# Fitting an antibody Fv to an XRE family regulator

A histidine, able both to pack against other side chains and to hydrogen-bond with them, sat on a helix between a small hydrophobic patch and an arginine. It belonged to the target, an XRE family transcriptional regulator from Bacillota. Binding was never measured, and all structures and outcomes here were computed.

Target sequence: MYLNKEKIKELMQVKAGGNYHEFARQLRIDVAQLHRVLNTQAKAGPKLLGCFMRYCQDNGLDFKQYIFLEEPLHVCNSSQTTVLDTGTEGK

Starting antibody Fv: VH: EVQLQQSGPELVKPGASVKMSCKASGYTFTSYELNWVKQSHGKSLEWIGRIVPSKGLTFYNQKFKGKATLTVDKSSRTAHMELRSLTSADSALYFCVRFSGDDSPDTDYWGQGTTVTVSS VL: DILLTQSPAILSVSPGERVSFSCRASQSLDKLLHWYQQRTNGSPRLVIKYANELVSGIPSRFSGSGSGTDFTLSINSVESEDIADYYCQQDSNSPKTFGGGTKLEIK

Predicted structure:
């Protein structure tokens, strides 16, 4: 599971004026972790994902719009699943 | 490795427009935002804006809205910045920048800069 | 916009001396403050990210400290190759902003 960085940065613009410190405060996460995950290939950890999911619920947002599935997580824990999406990679 | 190669110096007249380029290599162009930074002769640095190459989405410093236009050509892996209605205040060194890198090493990358000189 | 004030404008030192660069922000950045080195005729080069994280390939004599509004870049034993302009840059709020720079010179 990967974050759709473009959509999340758009959300940050709308909800926090593009301010990482303010958005991290709203999400209740570490600002350096947020910045790193949105601007590098660092993966979001379970705490960040959980905080963002709660934020989406609290704000009436659809969490699924902000993620990519490179592998179907429900497919028997398989790592053999091929690349599912031709979308842009954050590399 | 990662390289941002910018177009050469520009000598232009007041009131004209200039379009400069930044060609990227050594990484997946559509995976990283490109930023532009102005460095004036007093060495001050100003962020102009950024572009998301995958969709062409742009975000500008309010000071540069209407002055700068950012575009990309994905097929040539090239970003462009156009400056319009040039005045002497626009004479500066302009950098394209990839501010974040997850490649090893994890750093940012700057082009060599494009000098714009606006002369009467 | 967040104002970053760097002081002093010029630091003159002998090789081997310890030097510190100051950056003050007009509002809290938490740790979203980065340091750049720019040699004459060169492009800026990231030295420290997130206030205190040394970038790969940068000599260990460089270090960063601070959070909130007061930040310091330090070189514990200056070498001739460290002669450059140094800038702080904040990523906390759009637009990104830079300090005015501090020039490091040899006496």
């Amino acid at each position: 599971m990967y974050l759709n960085k473009e959509k999340i940065k758009e959300l940050m613009q709308v909800k926090a004026g593009g301010n990482y410190h303010e958005f991290a405060r709203q999400l209740r996460i570490d600002v350096a972790q947020l910045h790193r995950v949105l601007n590098t290939q660092a993966k979001a950890g379970p705490k960040l994902l959980g905080c963002f999911m709660r934020y989406c619920q609290d704000n009436g947002l659809d969490f699924k719009q902000y993620i990519f599935l490179e592998e179907p997580l429900h497919v028997c824990n398989s790592s053999q699943t091929t690349v599912l999406d031709t979308g842009t990679e954050g590399k | 490795e990662v390289q941002l190669q910018q177009s050469g110096p520009e000598l232009v007249k007041p009131g004209a427009s200039v379009k400069m380029s930044c060609k990227a290599s050594g990484y997946t162009f559509t995976s990283y935002e490109l930023n532009w930074v102005k460095q004036s002769h007093g060495k001050s640095l100003e962020w102009i804006g950024r572009i998301v190459p995958s969709k062409g989405l742009t975000f500008y410093n309010q000071k540069f809205k209407g002055k700068a236009t950012l575009t990309v050509d994905k097929s040539s892996r090239t970003a462009h910045m156009e400056l319009r209605s040039l005045t002497s205040a626009d004479s500066a060194l302009y950098f394209c920048v990839r501010f974040s890198g997850d490649d090893s090493p994890d750093t940012d990358y700057w082009g060599q800069g494009t000098t714009v000189t606006v002369s009467s | 916009d967040i104002l970053l004030t760097q002081s002093p404008a010029i630091l003159s030192v002998s090789p081997g001396e310890r030097v510190s660069f100051s950056c003050r922000a007009s509002q809290s950045l938490d740790k979203l403050l980065h340091w750049y080195q720019q040699r004459t005729n060169g492009s800026p080069r990231l030295v420290i990210k997130y206030a205190n994280e040394l970038v790969s390939g940068i000599p260990s004599r460089f270090s960063g400290s601070g959070s909130g509004t007061d930040f310091t870049l330090s070189i514990n034993s200056v070498e001739s190759e460290d002669i450059a302009d140094y800038y702080c840059q904040q990523d906390s709020n759009s637009p990104k902003t830079f300090g005015g720079g501090t020039k490091l010179e040899i006496k």

Each round mutated the best design so far, called the template. Residues were numbered sequentially along each chain, not by an antibody scheme.

## The light-chain loops and CDR-H2

Round 1, light-chain L32G/S94H, was predicted to be damaging. It removed a hydrophobic side chain from CDR-L1 and added a ring to CDR-L3. Neither the starting Fv nor the variant could be placed reliably on the target, so contacts offered no explanation.

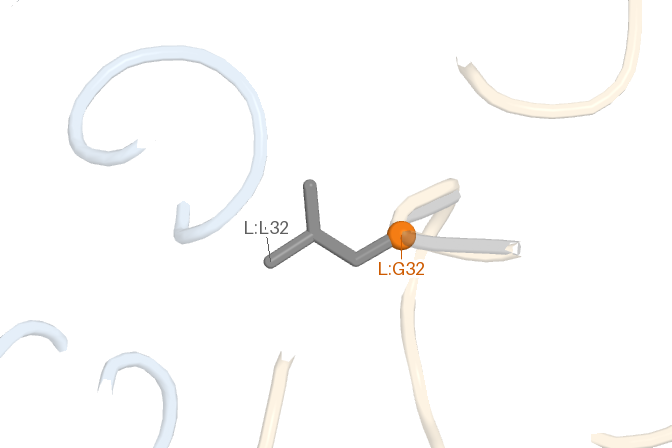
Light-chain L32G, with the old side chain gray and the new residue orange; target residues, blue in close-ups, were too distant to draw. Throughout, dashed lines are the polar contacts of just the one model drawn; the text follows the consensus of the predictions, so the two can differ.

Light-chain L32Q/S94Y, in round 2, was also predicted to be damaging. With an amide and a phenol at the same two positions, the binding mode remained uncertain, and the starting Fv stayed as the template.

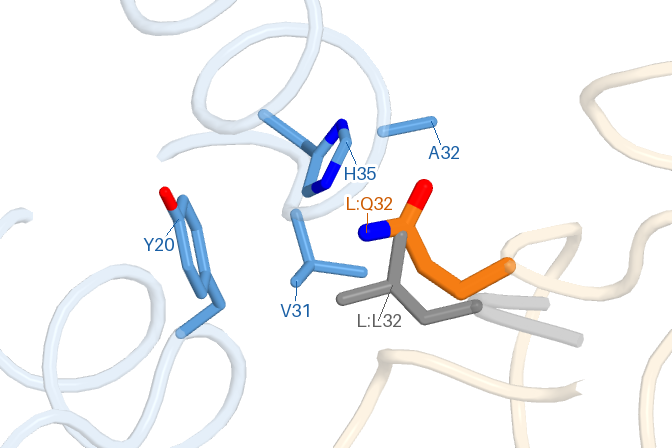
Light-chain L32Q with target Y20, V31, A32 and H35.

Round 3 combined heavy-chain L57N with light-chain L32I, a pair predicted to be advantageous and carried forward. A defined pose emerged, with light-chain I32 resting against target V31, A32 and H35, while heavy-chain N57 in CDR-H2 only grazed target E6. The β-branched isoleucine may have fitted that patch better than leucine, but neither mutation was tested alone.

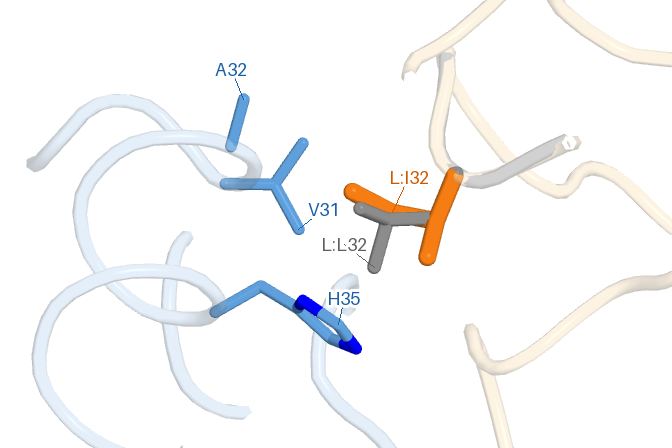
Light-chain L32I with target V31, A32 and H35.

## CDR-H1 and CDR-H3

In round 4, heavy-chain E33D with light-chain N93G was predicted to be damaging. In the template, heavy-chain E33 formed a salt bridge with target K9 and light-chain N93 lay against target N19; the variant had no dependable pose. A shorter acid may have fallen short of the lysine, or glycine may have loosened CDR-L3.

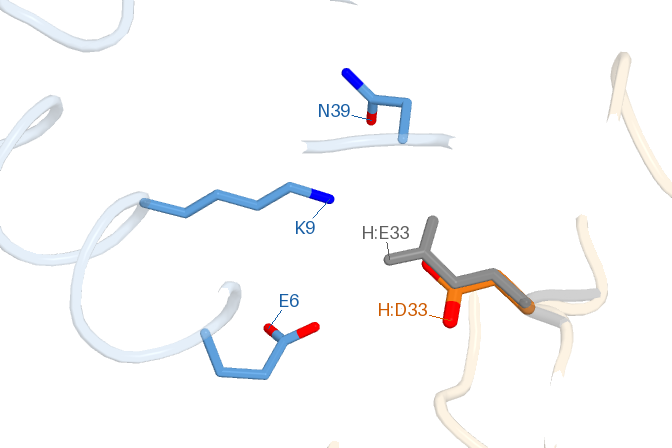
Heavy-chain E33D with target E6, K9 and N39.

Heavy-chain S100T/G101L, in round 5, was predicted to be strongly advantageous and became the template. Within CDR-H3, S100 had brushed target N39 and T40, and G101 had made a backbone hydrogen bond with target Q41. Afterwards T100 had no consistent partner, and L101 only skimmed target H35, N39 and T40.

The Fv shifted, however, gaining hydrogen bonds from heavy-chain N57 to target E10, heavy-chain D102 to the target Q41 backbone, and the light-chain S28 backbone to target H21. Heavy-chain Y32 lost its packing against Q41. The benefit probably came from a reshaped loop more than from direct side-chain contact.

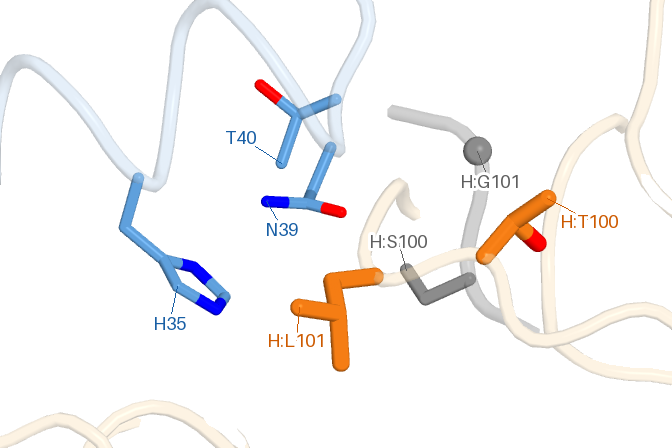
Heavy-chain S100T/G101L with target H35, N39 and T40.

## Around target H35 and N19

For round 6, light-chain Y50S, the predicted effect was severely damaging. This CDR-L2 tyrosine had hydrogen-bonded to target H35 and packed against both H35 and R36. With serine, the Fv no longer settled into a clear pose, presumably because so short a side chain could neither cover that surface nor carry its hydroxyl as far.

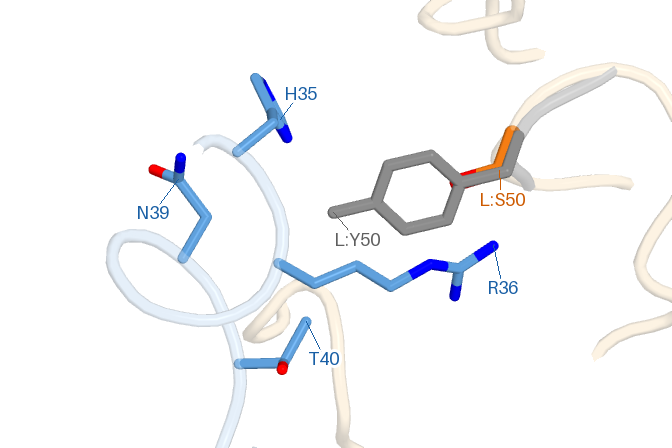
Light-chain Y50S with target H35, R36, N39 and T40.

Round 7 paired heavy-chain L34I with light-chain N93Q and was predicted to be tolerated, leaving the template unchanged. Heavy-chain position 34 had no lasting target contact in either form. Despite some movement of the pose, light-chain Q93 lay against target N19 as asparagine had, so the longer amide seemed to add nothing.

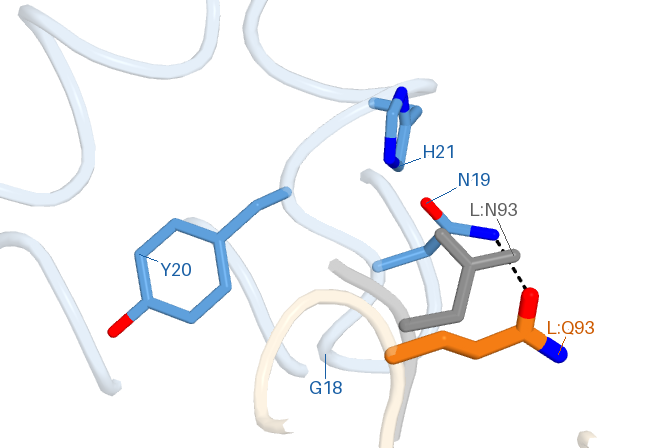
Light-chain N93Q with target G18, N19, Y20 and H21.

Light-chain H34Q/E53Y followed in round 8 and was predicted to be highly damaging. Light-chain H34 had made only glancing contact with target H35, whereas E53 had formed a salt bridge with target R36. The variant could not be placed with confidence. Losing the charge pair was a plausible cause, although the two mutations were not separated.

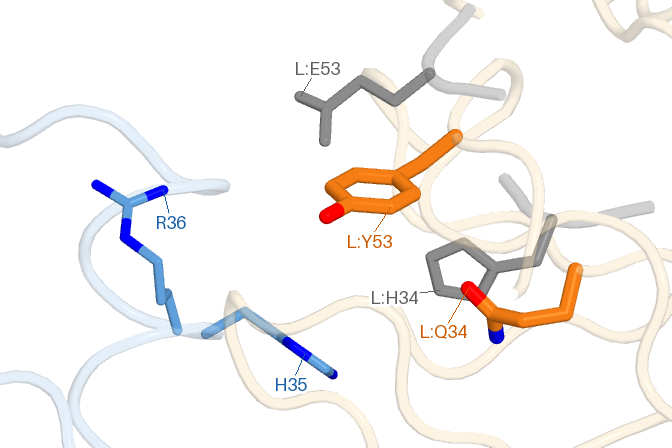
Light-chain H34Q/E53Y with target H35 and R36.

Round 9 made one mutation, light-chain N93H, which was predicted to be advantageous and was kept. Histidine preserved the packing against target N19 and extended it to H21, suggesting that a ring could span both residues.

As the pose adjusted, heavy-chain S54 gained a hydrogen bond to target E6, heavy-chain K55 a salt bridge with target E10, and light-chain I32 packing against target A32. A like-charge approach between heavy-chain R50 and target K9 disappeared, as did hydrogen bonds from the light-chain S28 and D91 backbones to target H21 and H35, respectively.

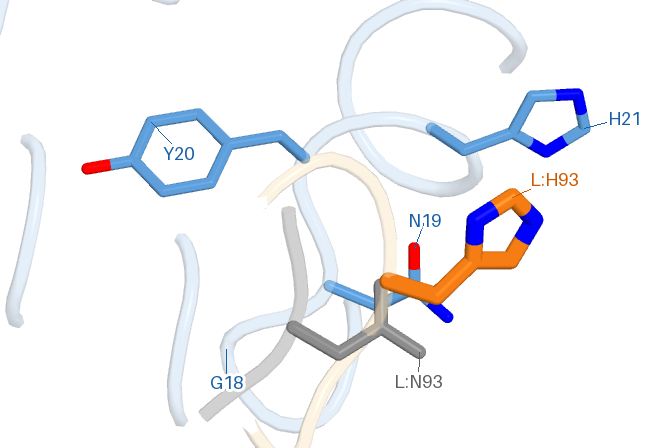
Light-chain N93H with target G18, N19, Y20 and H21.

## The target's helices and glycine loop

Light-chain D30G/S94P was predicted to be damaging in round 10. Glycine removed an acid lying near the target's own D30, but gave up most of the packing against target V31. Proline lay against target G18 and N19 but lacked serine's hydrogen bond to the G17 backbone.

The shifted pose also lost heavy-chain V52 packing against target E6, light-chain D91 packing against target Y20, and the backbone bond between light-chain S92 and target H21. These losses apparently outweighed any relief of repulsion.

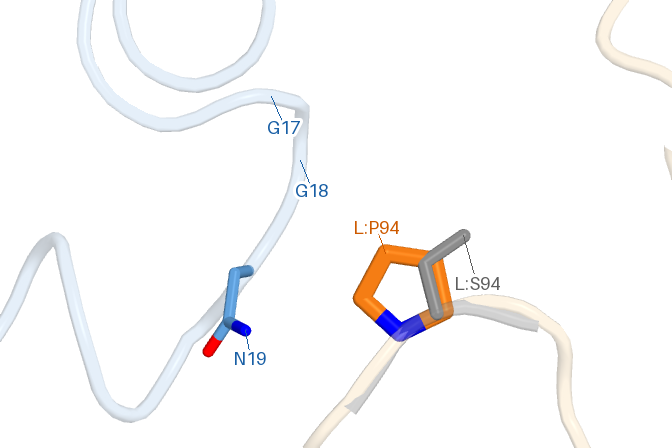
Light-chain S94P with target G17, G18 and N19.

Round 11, heavy-chain S54D with light-chain Y50F, was predicted to be very damaging. Aspartate replaced a hydrogen bond to target E6 with two neighbouring negative charges. Phenylalanine still covered target H35 and R36, but lost the hydrogen bond to H35 and the contact with T40. The Fv moved, separating heavy-chain K55 from target E10 and light-chain D91 from target Y20. Either mutation could have been responsible.

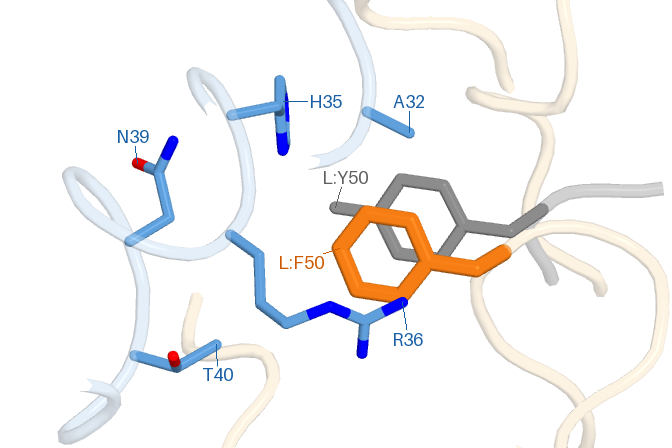
Light-chain Y50F with target A32, H35, R36, N39 and T40.

## CDR-L3 along target G17 to H21

In round 12, light-chain S92A/S94N was predicted to be advantageous, and both mutations entered the template. Position 92 kept its backbone hydrogen bonds with target Y20 and H21. N94 retained the bond to the target G17 backbone and widened its packing from N19 to include G18, while light-chain H93 gained a hydrogen bond to N19. An amide may have suited the exposed backbone of the two glycines better than the smaller hydroxyl.

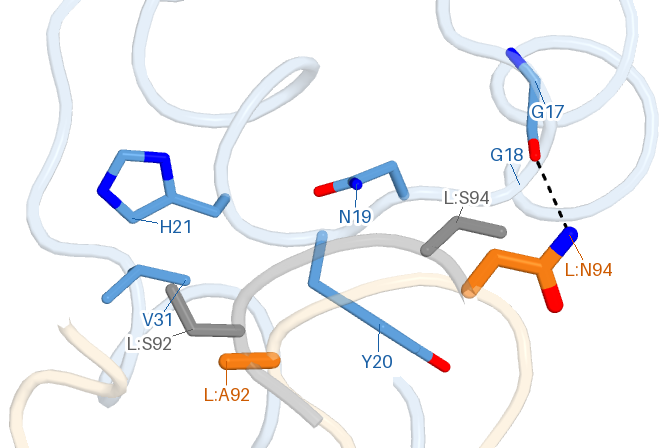
Light-chain S92A/S94N with target G17 through H21 and V31.

Light-chain H93Q/N94S, in round 13, was predicted to be strongly damaging. Glutamine still bonded to and packed against target N19, but no longer lay against H21. Serine exchanged the asparagine's contacts for a backbone bond with target G18. Although the light-chain S28 backbone regained its bond to H21, light-chain A92 lost its own, and D91 came away from target Y20, as though this stretch of CDR-L3 had partly lifted.

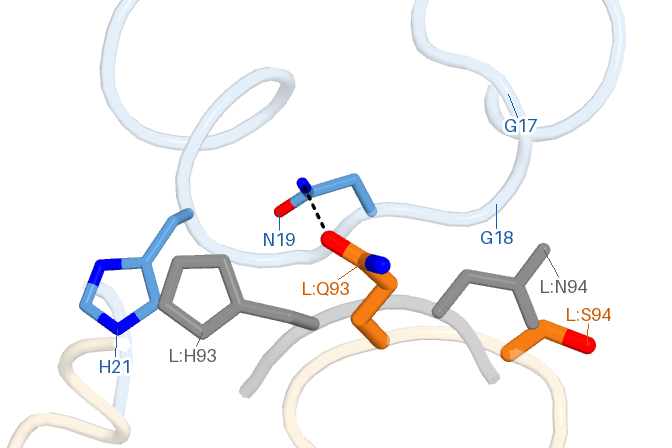
Light-chain H93Q/N94S with target G17, G18, N19 and H21.

Round 14 tested light-chain A92S/H93Q, again with a severely damaging predicted effect. Position 93 kept target N19 but lost H21, and the backbone at 92 held only Y20. In the altered pose, light-chain I32, D91 and N94 lost contacts with target A32, Y20 and G17, respectively, and light-chain K31 approached the like-charged target R36. New contacts from heavy-chain F59 to target E10 and light-chain S28 to H21 did not compensate. H93Q, shared with the previous round, was the likely cause.

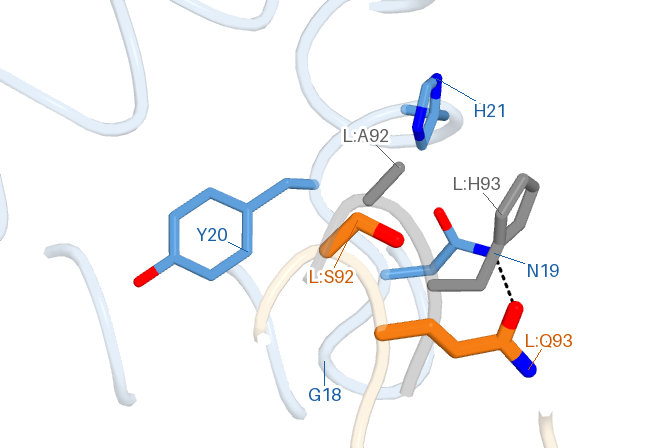
Light-chain A92S/H93Q with target G18, N19, Y20 and H21.

Heavy-chain S104K with light-chain A92S was predicted to be tolerated in round 15, and was not adopted. Neither residue at heavy-chain 104 engaged the target steadily, and light-chain S92 kept both backbone bonds. The hydrogen bond from light-chain H93 to target N19 vanished at no evident cost.

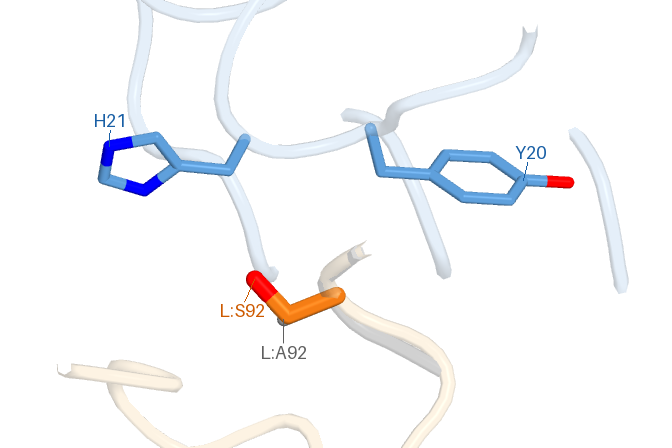
Light-chain A92S with target Y20 and H21.

## CDR-L3 and the CDR1 loops

Round 16 introduced light-chain I32L/N94T, predicted to be highly damaging. The pose shifted, though leucine met the same target residues as isoleucine: V31, A32 and H35. Threonine lost the hydrogen bond to target G17 and only brushed G17 through N19. The contacts pointed towards position 94, but a poorer fit of leucine could not be excluded.

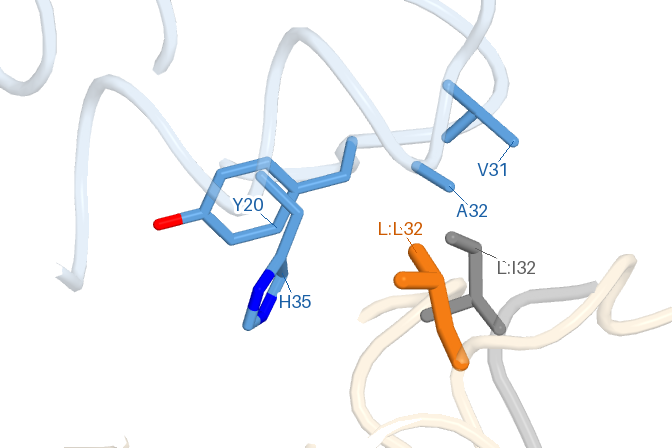
Light-chain I32L with target Y20, V31, A32 and H35.

On its own in round 17, light-chain A92S was predicted to be tolerated, and the template stood. The backbone bonds to target Y20 and H21 survived a change of pose. Light-chain H93 lost its contacts with target N19, the light-chain N94 backbone gained a bond to that residue, and light-chain K31 neared target R36. This neutral result suggested that S94N had supplied the gain in round 12 and H93Q the loss in round 14.

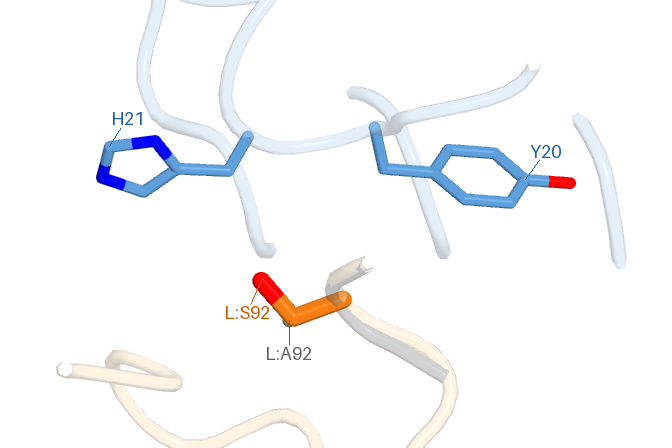
Light-chain A92S with target Y20 and H21.

In round 18, heavy-chain S31I with light-chain H93K was predicted to be strongly damaging. Isoleucine gave up a faint contact with target H74. Lysine still lay against target N19, but without the hydrogen bond or the H21 packing. As the Fv moved, light-chain D91, A92 and N94 lost contacts with target Y20, H21 and G17, respectively. New bonds joined heavy-chain Y32 to target Q41 and the light-chain N94 backbone to target G18. The losses resembled those seen with glutamine, implicating the missing histidine.

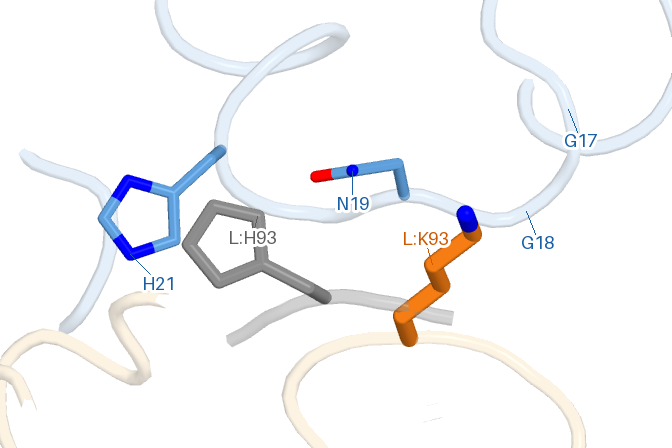
Light-chain H93K with target G17, G18, N19 and H21.

## The whole interface

The best design came from round 12 and carried heavy-chain L57N/S100T/G101L and light-chain L32I/S92A/N93H/S94N. It had a confidently modelled interface and was predicted to be far better than the starting Fv.

Final sequence: VH: EVQLQQSGPELVKPGASVKMSCKASGYTFTSYELNWVKQSHGKSLEWIGRIVPSKGNTFYNQKFKGKATLTVDKSSRTAHMELRSLTSADSALYFCVRFTLDDSPDTDYWGQGTTVTVSS VL: DILLTQSPAILSVSPGERVSFSCRASQSLDKILHWYQQRTNGSPRLVIKYANELVSGIPSRFSGSGSGTDFTLSINSVESEDIADYYCQQDAHNPKTFGGGTKLEIK

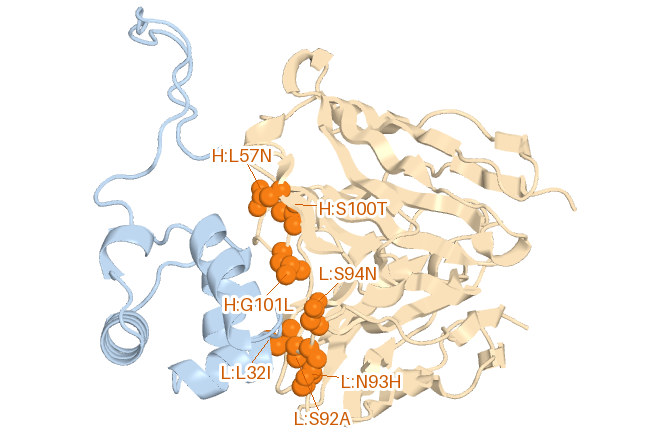
The final complex, with the target pale blue, the Fv pale orange and side chains differing from the start as orange spheres.

Around target H35, the predictions favored light-chain tyrosine at 50 and, on the evidence of paired mutations, isoleucine at 32 and an acid at 53 facing target R36. Along target G17 to H21, they favored light-chain histidine at 93 and asparagine at 94, with D91 against target Y20 and H35. Either alanine or serine served at light-chain 92, which bonded through its backbone.

The preferred heavy chain offered E33 to target K9, N57 to target E10 and D102 to the target Q41 backbone, with the T100/L101 pair in CDR-H3. The predictions argued most directly against shrinking light-chain Y50 to serine. Less directly, they disfavored replacing light-chain H93 with glutamine or lysine, putting proline or threonine at light-chain 94, disturbing the salt bridges to target K9 and R36, and placing an acid beside target E6.